# Mutating a nanobody against a Streptomyces acyl carrier protein

Target, an acyl carrier protein from Streptomyces: MWDVTFEKVLRASLRGLPDQVDLEADALLTRFGLDSLATVGLIAALEEAYAVVIPDEAVNPMNFRTPRTIWTVLSAARGEPTEAAG

Starting nanobody (VHH), the binder: QVQLQESGGGLVQAGGSLRLSCAASGSTFIFDLMGWYRQAPGKLRELVAAINSDGIADYADSVKGRFTISRDNAKNTVYLQMNSLKAEDTAVYYCNAINVEGRVFYDYWGQGTQVTVSS

Co-folded model of the target and the binder:
């Protein structure tokens, strides 16, 4: 669903997720330490890795709870089509 | 202090329906996001559905077309209508509500309600 760069950056912001455990698209990331402070760090890391700016209005709880929603926000900031609900 | 109270869980046969409710008490504000998560044994807690204060909803792919989330802002209550239930839907379902102040998200969680789908 997402590329290797996204997986590496996202996993770097998480704690307690073993490398061999698949990161499910709808997994709740707050379980792995993705609180509001960690989310700010994740946003900065994604913006740097993809050379984009995530707008303030996209920084909201609907968008930063799971890998799927974060990937959707990042894709929109890169000018890619928003992933269709499946 | 904010408390979330879930109701509506239980045992149901595959193909059946359940409606979960979650009422928030102890707040004077409308939550920016309310939703449902679930956790099956041996799996991560995962998003089922979420709905913002404007009524815009998001669903996990595995439940899309079968589950419907709604909310009543006047009652500070979120609902999950679960139709066409499958054994794979068996999990503890947790209510979640989020209040946003600036860029800080304040999470609130219910205690969970068991949903068991038998064949």
């Amino acid at each position: 669903m997402w590329d290797v760069t996204f997986e590496k950056v996202l996993r770097a912001s998480l704690r307690g997720l073993p490398d061999q455990v698949d990161l499910e698209a709808d997994a709740l990331l707050t379980r792995f330490g993705l609180d509001s402070l960690a989310t700010v760090g994740l946003i900065a890391a994604l913006e740097e890795a993809y050379a984009v700016v995530i707008p303030d209005e996209a920084v909201n709880p609907m968008n930063f709870r799971t890998p799927r929603t974060i990937w959707t926000v990042l894709s929109a900031a890169r000018g890619e089509p928003t992933e269709a609900a499946g | 202090q904010v408390q979330l109270q879930e109701s509506g869980g239980g045992l149901v046969q595959a193909g059946g329906s359940l409606r979960l409710s979650c009422a928030a008490s102890g707040s004077t504000f409308i939550f920016d996001l309310m939703g449902w998560y679930r956790q099956a044994p041996g799996k991560l807690r995962e998003l089922v559905a979420a709905i913002n204060s404007d009524g815009i909803a998001d669903y996990a792919d595995s439940v899309k077309g079968r589950f419907t989330i709604s909310r009543d802002n006047a009652k500070n209550t979120v609902y999950l209508q679960m139709n066409s239930l499958k054994a794979e839907d068996t999990a503890v379902y947790y209510c979640n509500a989020i209040n946003v102040e600036g860029r800080v998200f304040y999470d609130y969680w219910g205690q969970g309600t068991q949903v068991t789908v038998s064949s």

The site combines helical target residues, including T30 to F32, S36, T39, P61, M62 and R68, with loop residues such as D26, L28, V59, N60 and F64 to T66. Numbering is sequential along each chain rather than following an antibody scheme, and every mutation is on the binder. All structures and binding outcomes here are computed predictions, with no experimental measurements behind them.

The starting design, which has no reliable modelled position on the target, is the first running best.

## 1. I98L and D107E

These CDR3 mutations rearrange a branched side chain and lengthen an acidic one, neither with established contacts. Predicted affinity falls. The mutant also lacks a dependable pose, so contacts cannot explain the difference.

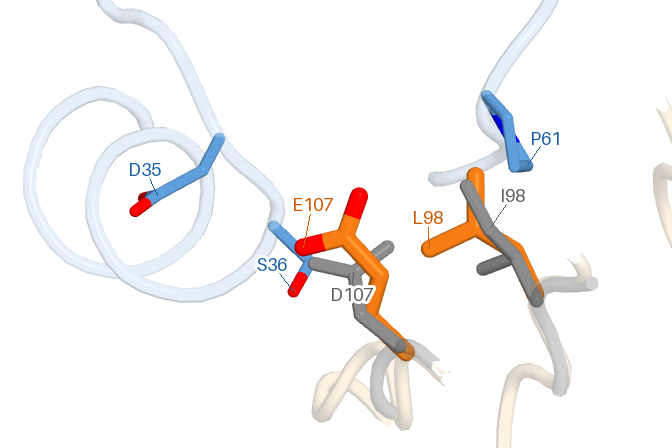
I98L and D107E near target D35, S36 and P61, with the old binder overlaid on the new pose, old side chains gray, new ones orange and target residues blue. These views use one predicted model apiece and draw its polar contacts as dashes; the discussion ignores those that don't recur across predictions.

## 2. N52D, Y59D, I98T and F105W

Two mutations make CDR2 more acidic, while CDR3 gains a hydroxyl and a larger ring. None of the old residues has a known partner. Predicted affinity rises sharply, and all four mutations enter the running best.

A credible pose appears. Binder W105 lies against target S36, T39, V59, N60 and P61, with a backbone hydrogen bond to S36. Binder T98 meets target P61 and hydrogen-bonds to target R65. In CDR2, D52 rests on target M62 and D59 grazes target R68. The broad indole and the new hydroxyl plausibly anchor CDR3, but this mutant cannot apportion credit.

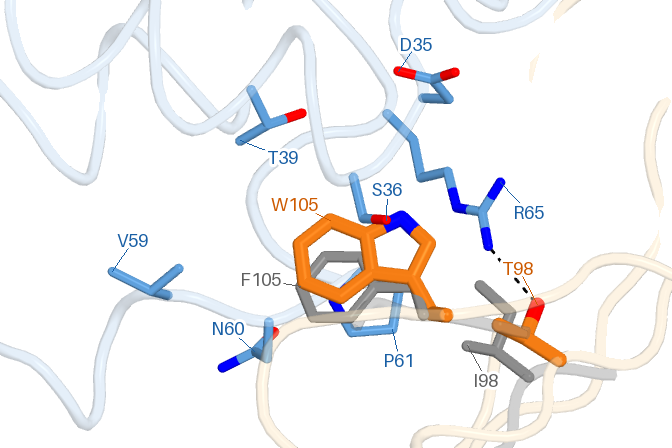
F105W and I98T beside target S36, T39, V59, N60, P61 and R65.

## 3. S53I, D59Y, T98I and W105F

Binder S53 has no lasting partner. The other mutations restore starting residues at the contacts with target R68, R65 and the S36/P61 patch. The mutant underperforms badly in silico. Its pose is uncertain, suggesting that binder D52 cannot hold the interface in this setting.

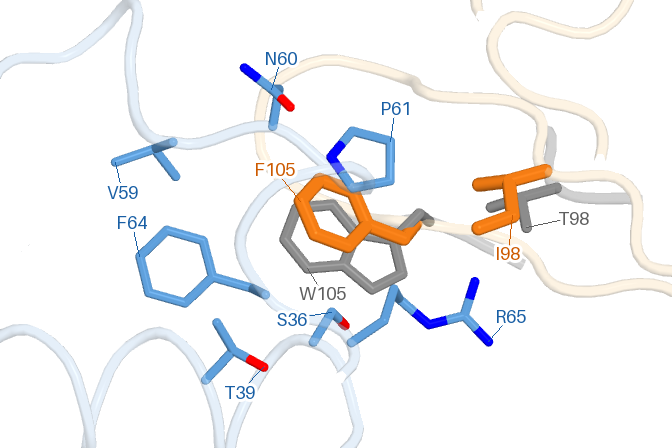
W105F and T98I with target S36, T39, P61, F64 and R65.

## 4. A50S, I56G, R103Y and D107L

Binder A50 and I56 brush target M62, while binder R103 and D107 form salt bridges with target D56 and R65, respectively. The combination is predicted to impair binding severely. No trustworthy pose remains. Removing both charges is a likely cause, though the CDR2 mutations may contribute.

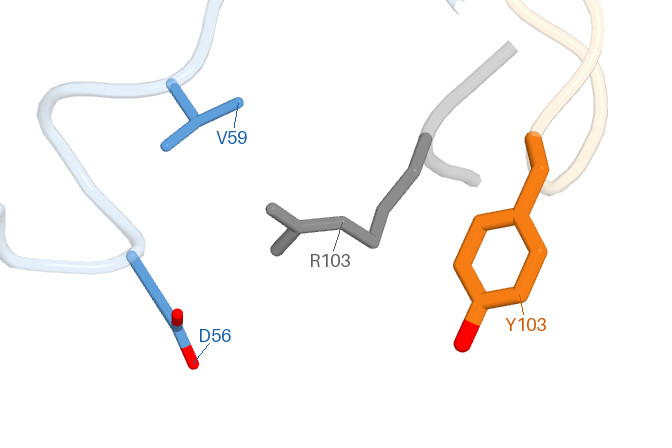
R103Y near target D56 and V59, with the mutant overlaid on the earlier pose.

## 5. D52N, I56R, T98I and W105F

Binder D52 and I56 border target M62, T98 bonds to target R65, and W105 covers the S36/P61 patch. Predicted affinity falls steeply.

The pose shifts. Binder N52 and R56 only skim target M62, and I98 keeps target P61 but has no hydroxyl for R65. Binder F105 still covers the patch, and R103 gains bonds to target E47 and I54. However, framework residues L44, R45 and L47 lose contacts with target F32, L28 and D26, which may outweigh those gains.

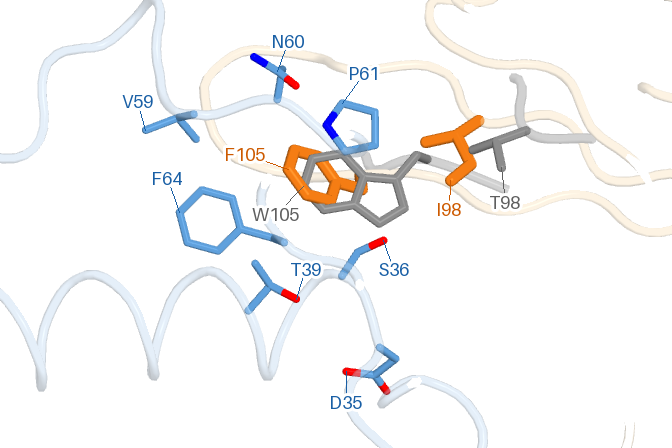
W105F and T98I among target S36, T39, N60, P61 and F64.

## 6. D52I

Binder D52, which rests on target M62, becomes hydrophobic. This alone is predicted to impair binding greatly. I52 still meets the methionine, but binder D58 loses its salt bridge to target R68 and binder A60 leaves target D26. The small, charged aspartate may help position the rest of CDR2.

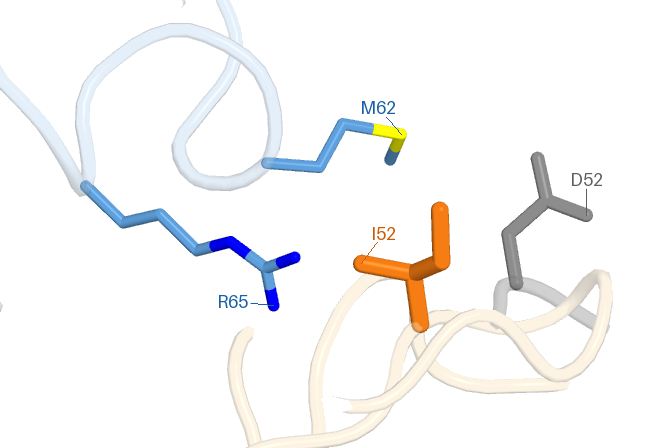
D52I beside target M62 and R65.

## 7. I51M, D52M, W105M and D107Q

Binder I51 and D52 adjoin target M62, W105 spans the S36/P61 patch, and D107 pairs with target R65. In silico, the mutant underperforms by a wide margin. It cannot be placed reliably, perhaps because flexible, neutral side chains replace both a rigid ring and two charges.

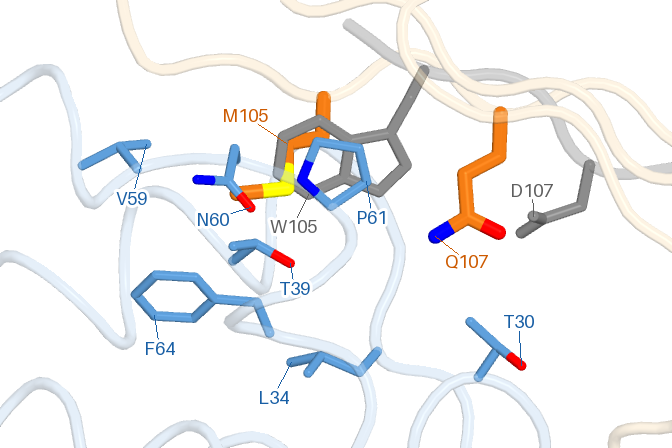
W105M and D107Q with target T39, V59, N60, P61 and F64.

## 8. I56S, D59Y, V104K and W105F

Binder I56, D59 and V104 lightly touch target M62, R68 and S36, respectively, while W105 makes extensive contact around target P61. Predicted affinity drops heavily, and the pose becomes unreliable. Losing the indole is a plausible cause, but the other mutations are not separated from it.

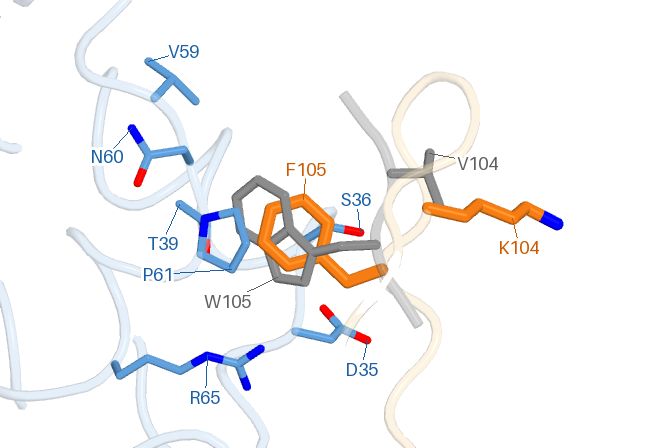
W105F and V104K near target S36, T39 and P61, with the mutant overlaid on the earlier pose.

## 9. L33Q

In CDR1, L33 nestles against target P61 and M62. Replacing it with glutamine is predicted to impair binding severely. The model no longer settles on a pose, probably because a polar amide is a poor partner for these nonpolar side chains.

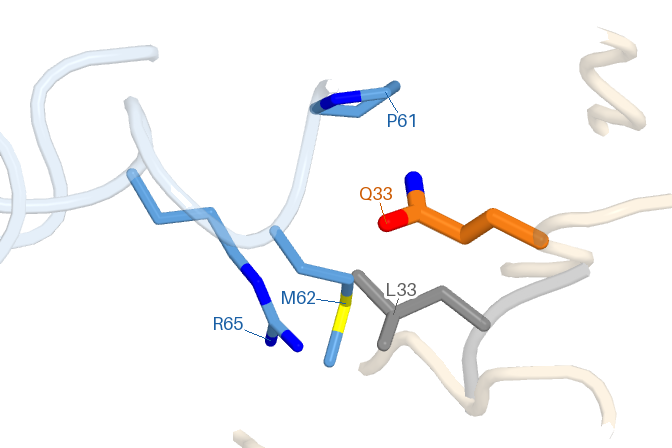
L33Q next to target P61, M62 and R65.

## 10. D59Y and W105F

Binder D59 grazes target R68, and W105 reaches across target S36, T39, V59, N60 and P61. The pair underperforms markedly in silico. Binder Y59 grazes the same arginine, while F105 keeps the backbone hydrogen bond but otherwise lies only against target N60 and P61. That reduced coverage points toward the smaller ring as the cause.

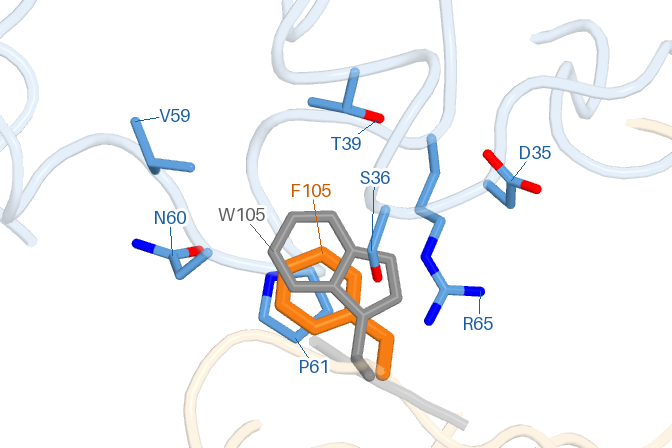
W105F facing target S36, T39, V59, N60 and P61.

## 11. A57T

Binder A57, in CDR2, has no persistent target contact. Threonine here is predicted to improve binding, and it joins the running best. T57 just reaches target M62. So light a contact explains little, though the branched side chain might also steady the loop.

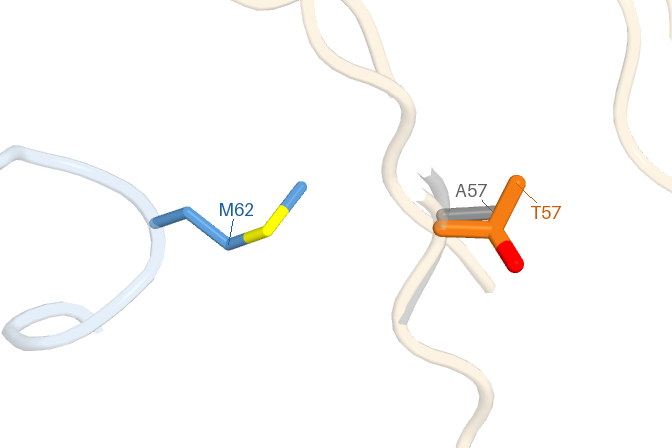
A57T beside target M62.

## 12. D59Y and N99R

Binder D59 sits at the edge of target R68, and N99 has no regular partner. The mutant outperforms the running best in silico, and both mutations are carried forward.

Binder Y59 makes a backbone hydrogen bond to target R68, while R99 finds no stable partner. The bond may help, but neither mutation is isolated. Tyrosine is evidently acceptable at 59 here, which casts further suspicion on W105F in mutant 10.

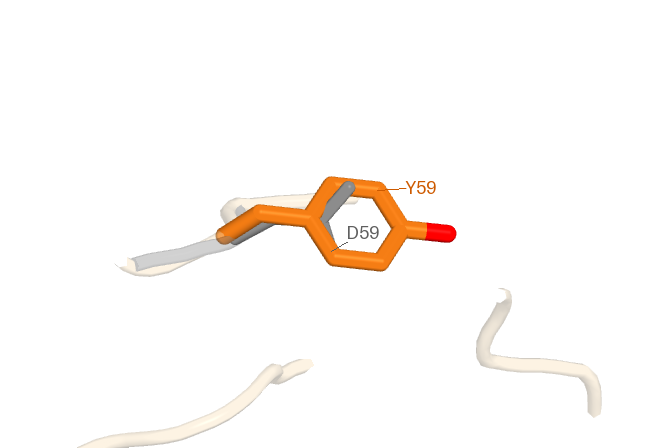
D59Y, with no target residue close enough to be drawn.

## 13. L33W, I56V, V100S and D107E

Binder L33 contacts target P61 and M62, I56 brushes M62, V100 leans on P61, and D107 pairs with target R65. Predicted affinity falls a long way.

In the shifted pose, binder W33 keeps only target M62, S100 scarcely reaches target P61, and V56 and E107 have no lasting partners. Binder R103 gains bonds to target E47, I54 and D56, but binder L44 and R45 lose target F32 and L28. The fit around the proline seems sensitive to shape, and keeping a negative charge at 107 does not guarantee the salt bridge.

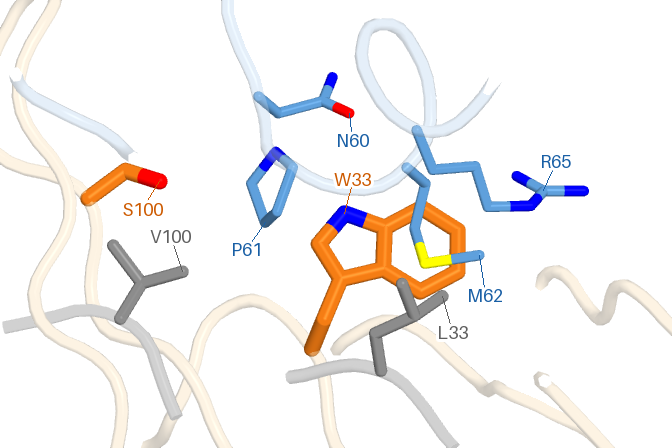
L33W and V100S around target N60, P61, M62 and R65.

## 14. L33Q

Binder L33, still against target P61 and M62, becomes glutamine in the updated running best. The mutant underperforms substantially in silico. This time Q33 retains both neighbors, although binder R45 no longer rests against target R31. Reaching a nonpolar surface is apparently not enough when the side chain is polar.

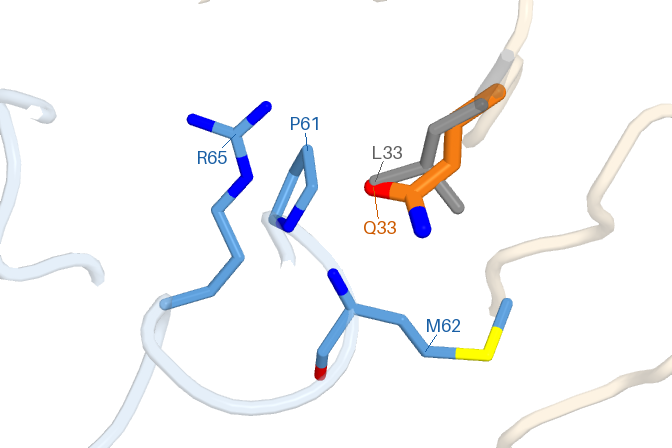
L33Q alongside target P61, M62 and R65.

## 15. I56Y and W105L

Binder I56 skims target M62, and W105 covers the S36/P61 patch, now including target F64. These mutations are predicted to impair binding drastically, and no dependable pose emerges. Leucine may be unable to replace the broad, flat indole, though the bulkier Y56 could also interfere.

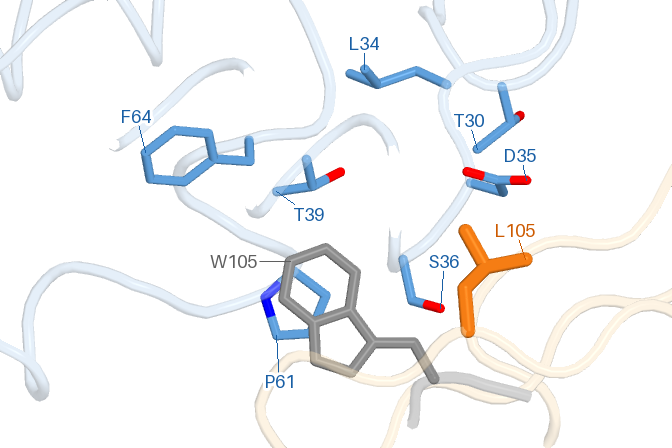
W105L with target S36, T39, P61 and F64.

## 16. W105F

Only binder W105 changes, a residue touching target S36, T39, V59, N60, P61 and F64. Predicted affinity falls sharply. F105 retains target V59, N60 and P61 but loses the others, along with the backbone hydrogen bond. A salt bridge gained between binder R103 and target D56 does not compensate. This isolates the value of tryptophan, whose larger ring probably spans the patch better.

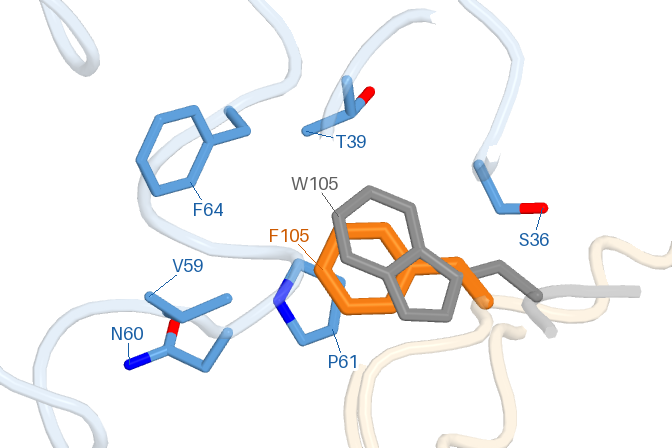
W105F amid target S36, T39, V59, N60, P61 and F64.

## 17. I51V, D52F, N96G and D107S

Binder I51 and D52 lightly touch target M62, while N96 grazes target R65 and D107 forms a salt bridge with it. The mutant trails far behind in silico and has no reliable pose. Losing both aspartates is a likely reason, consistent with the result for D52I.

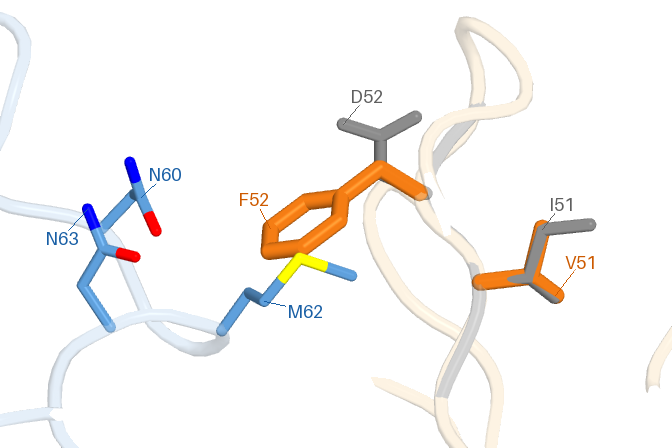
D52F and I51V near target N60, M62 and N63, with the mutant overlaid on the earlier pose.

## 18. A50V and W105Q

Binder A50 only just reaches target M62, and W105 spreads across the S36/P61 patch. The pair is predicted to impair binding. Binder V50 sits more fully against the methionine, while Q105 keeps just target P61 and the backbone hydrogen bond to S36. The setback is milder than with W105F alone, perhaps because valine offsets some lost contact, but neither mutation is tested separately.

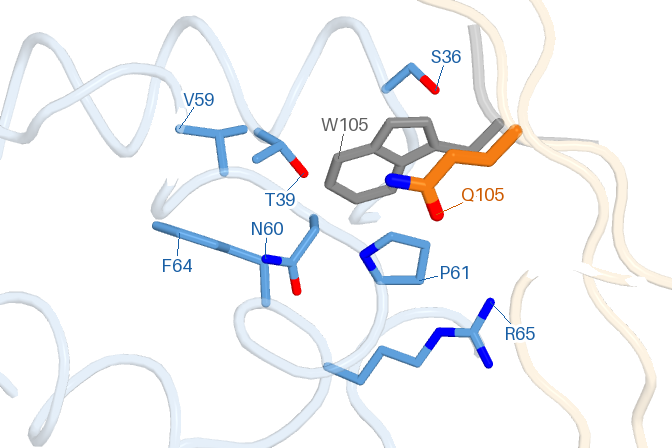
W105Q facing target S36, T39, P61 and F64.

## 19. T98V and D107F

Binder T98 touches target P61 and hydrogen-bonds to target R65, the salt-bridge partner of binder D107. Predicted affinity falls steeply, and the pose is no longer credible. Valine resembles threonine in shape but lacks its hydroxyl, and phenylalanine is uncharged, so together they probably leave the arginine without its polar partners.

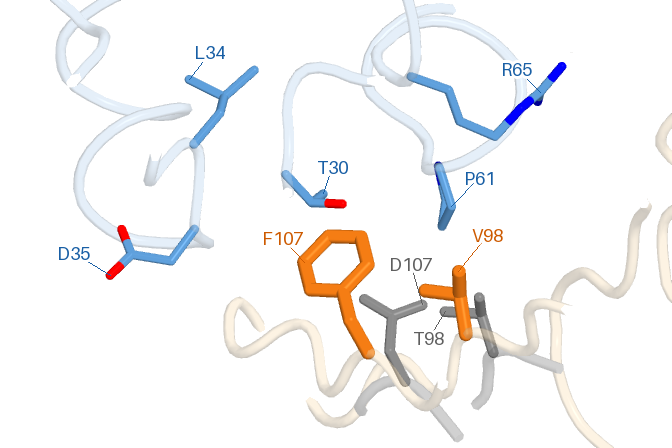
D107F and T98V near target D35, P61 and R65.

## The overall best design

Mutant 12 is the overall best, with a confidently modelled interface and much higher predicted affinity than the start. It carries N52D, A57T, I98T, N99R and F105W, with position 59 back to tyrosine.

Final sequence: QVQLQESGGGLVQAGGSLRLSCAASGSTFIFDLMGWYRQAPGKLRELVAAIDSDGITDYADSVKGRFTISRDNAKNTVYLQMNSLKAEDTAVYYCNATRVEGRVWYDYWGQGTQVTVSS

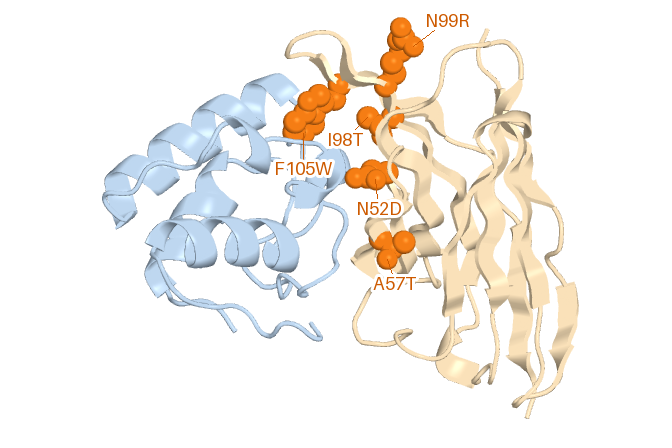
The whole final complex, with the target pale blue, the binder pale orange and side chains that differ from the start as orange spheres.

## What this target wants from a binder

The predictions favor nonpolar contact around target P61 and M62, bordered by polar partners for the arginines. Single mutations give the firmest support to three binder residues: W105, whose large ring reaches from target S36 to F64; the moderately sized, hydrophobic L33; and the small, acidic D52. T57 also helps in silico.

The modelled interface further favors a hydroxyl at binder 98 and an aspartate at 107 for target R65, and a small hydrophobe at 100 for target P61, although these are only changed in combinations. Binder D58 and Y59 engage target R68. The framework contributes too: Y37, L44, R45 and W109 cover target L28 and F32, while R45 and L47 form backbone hydrogen bonds with target L28 and D26.

The predictions argue against shrinking W105, making position 33 polar, putting a hydrophobe at 52, or stripping target R65 of its partners. Extra bonds from binder R103 do not make up for lost contact at the ring or along the framework.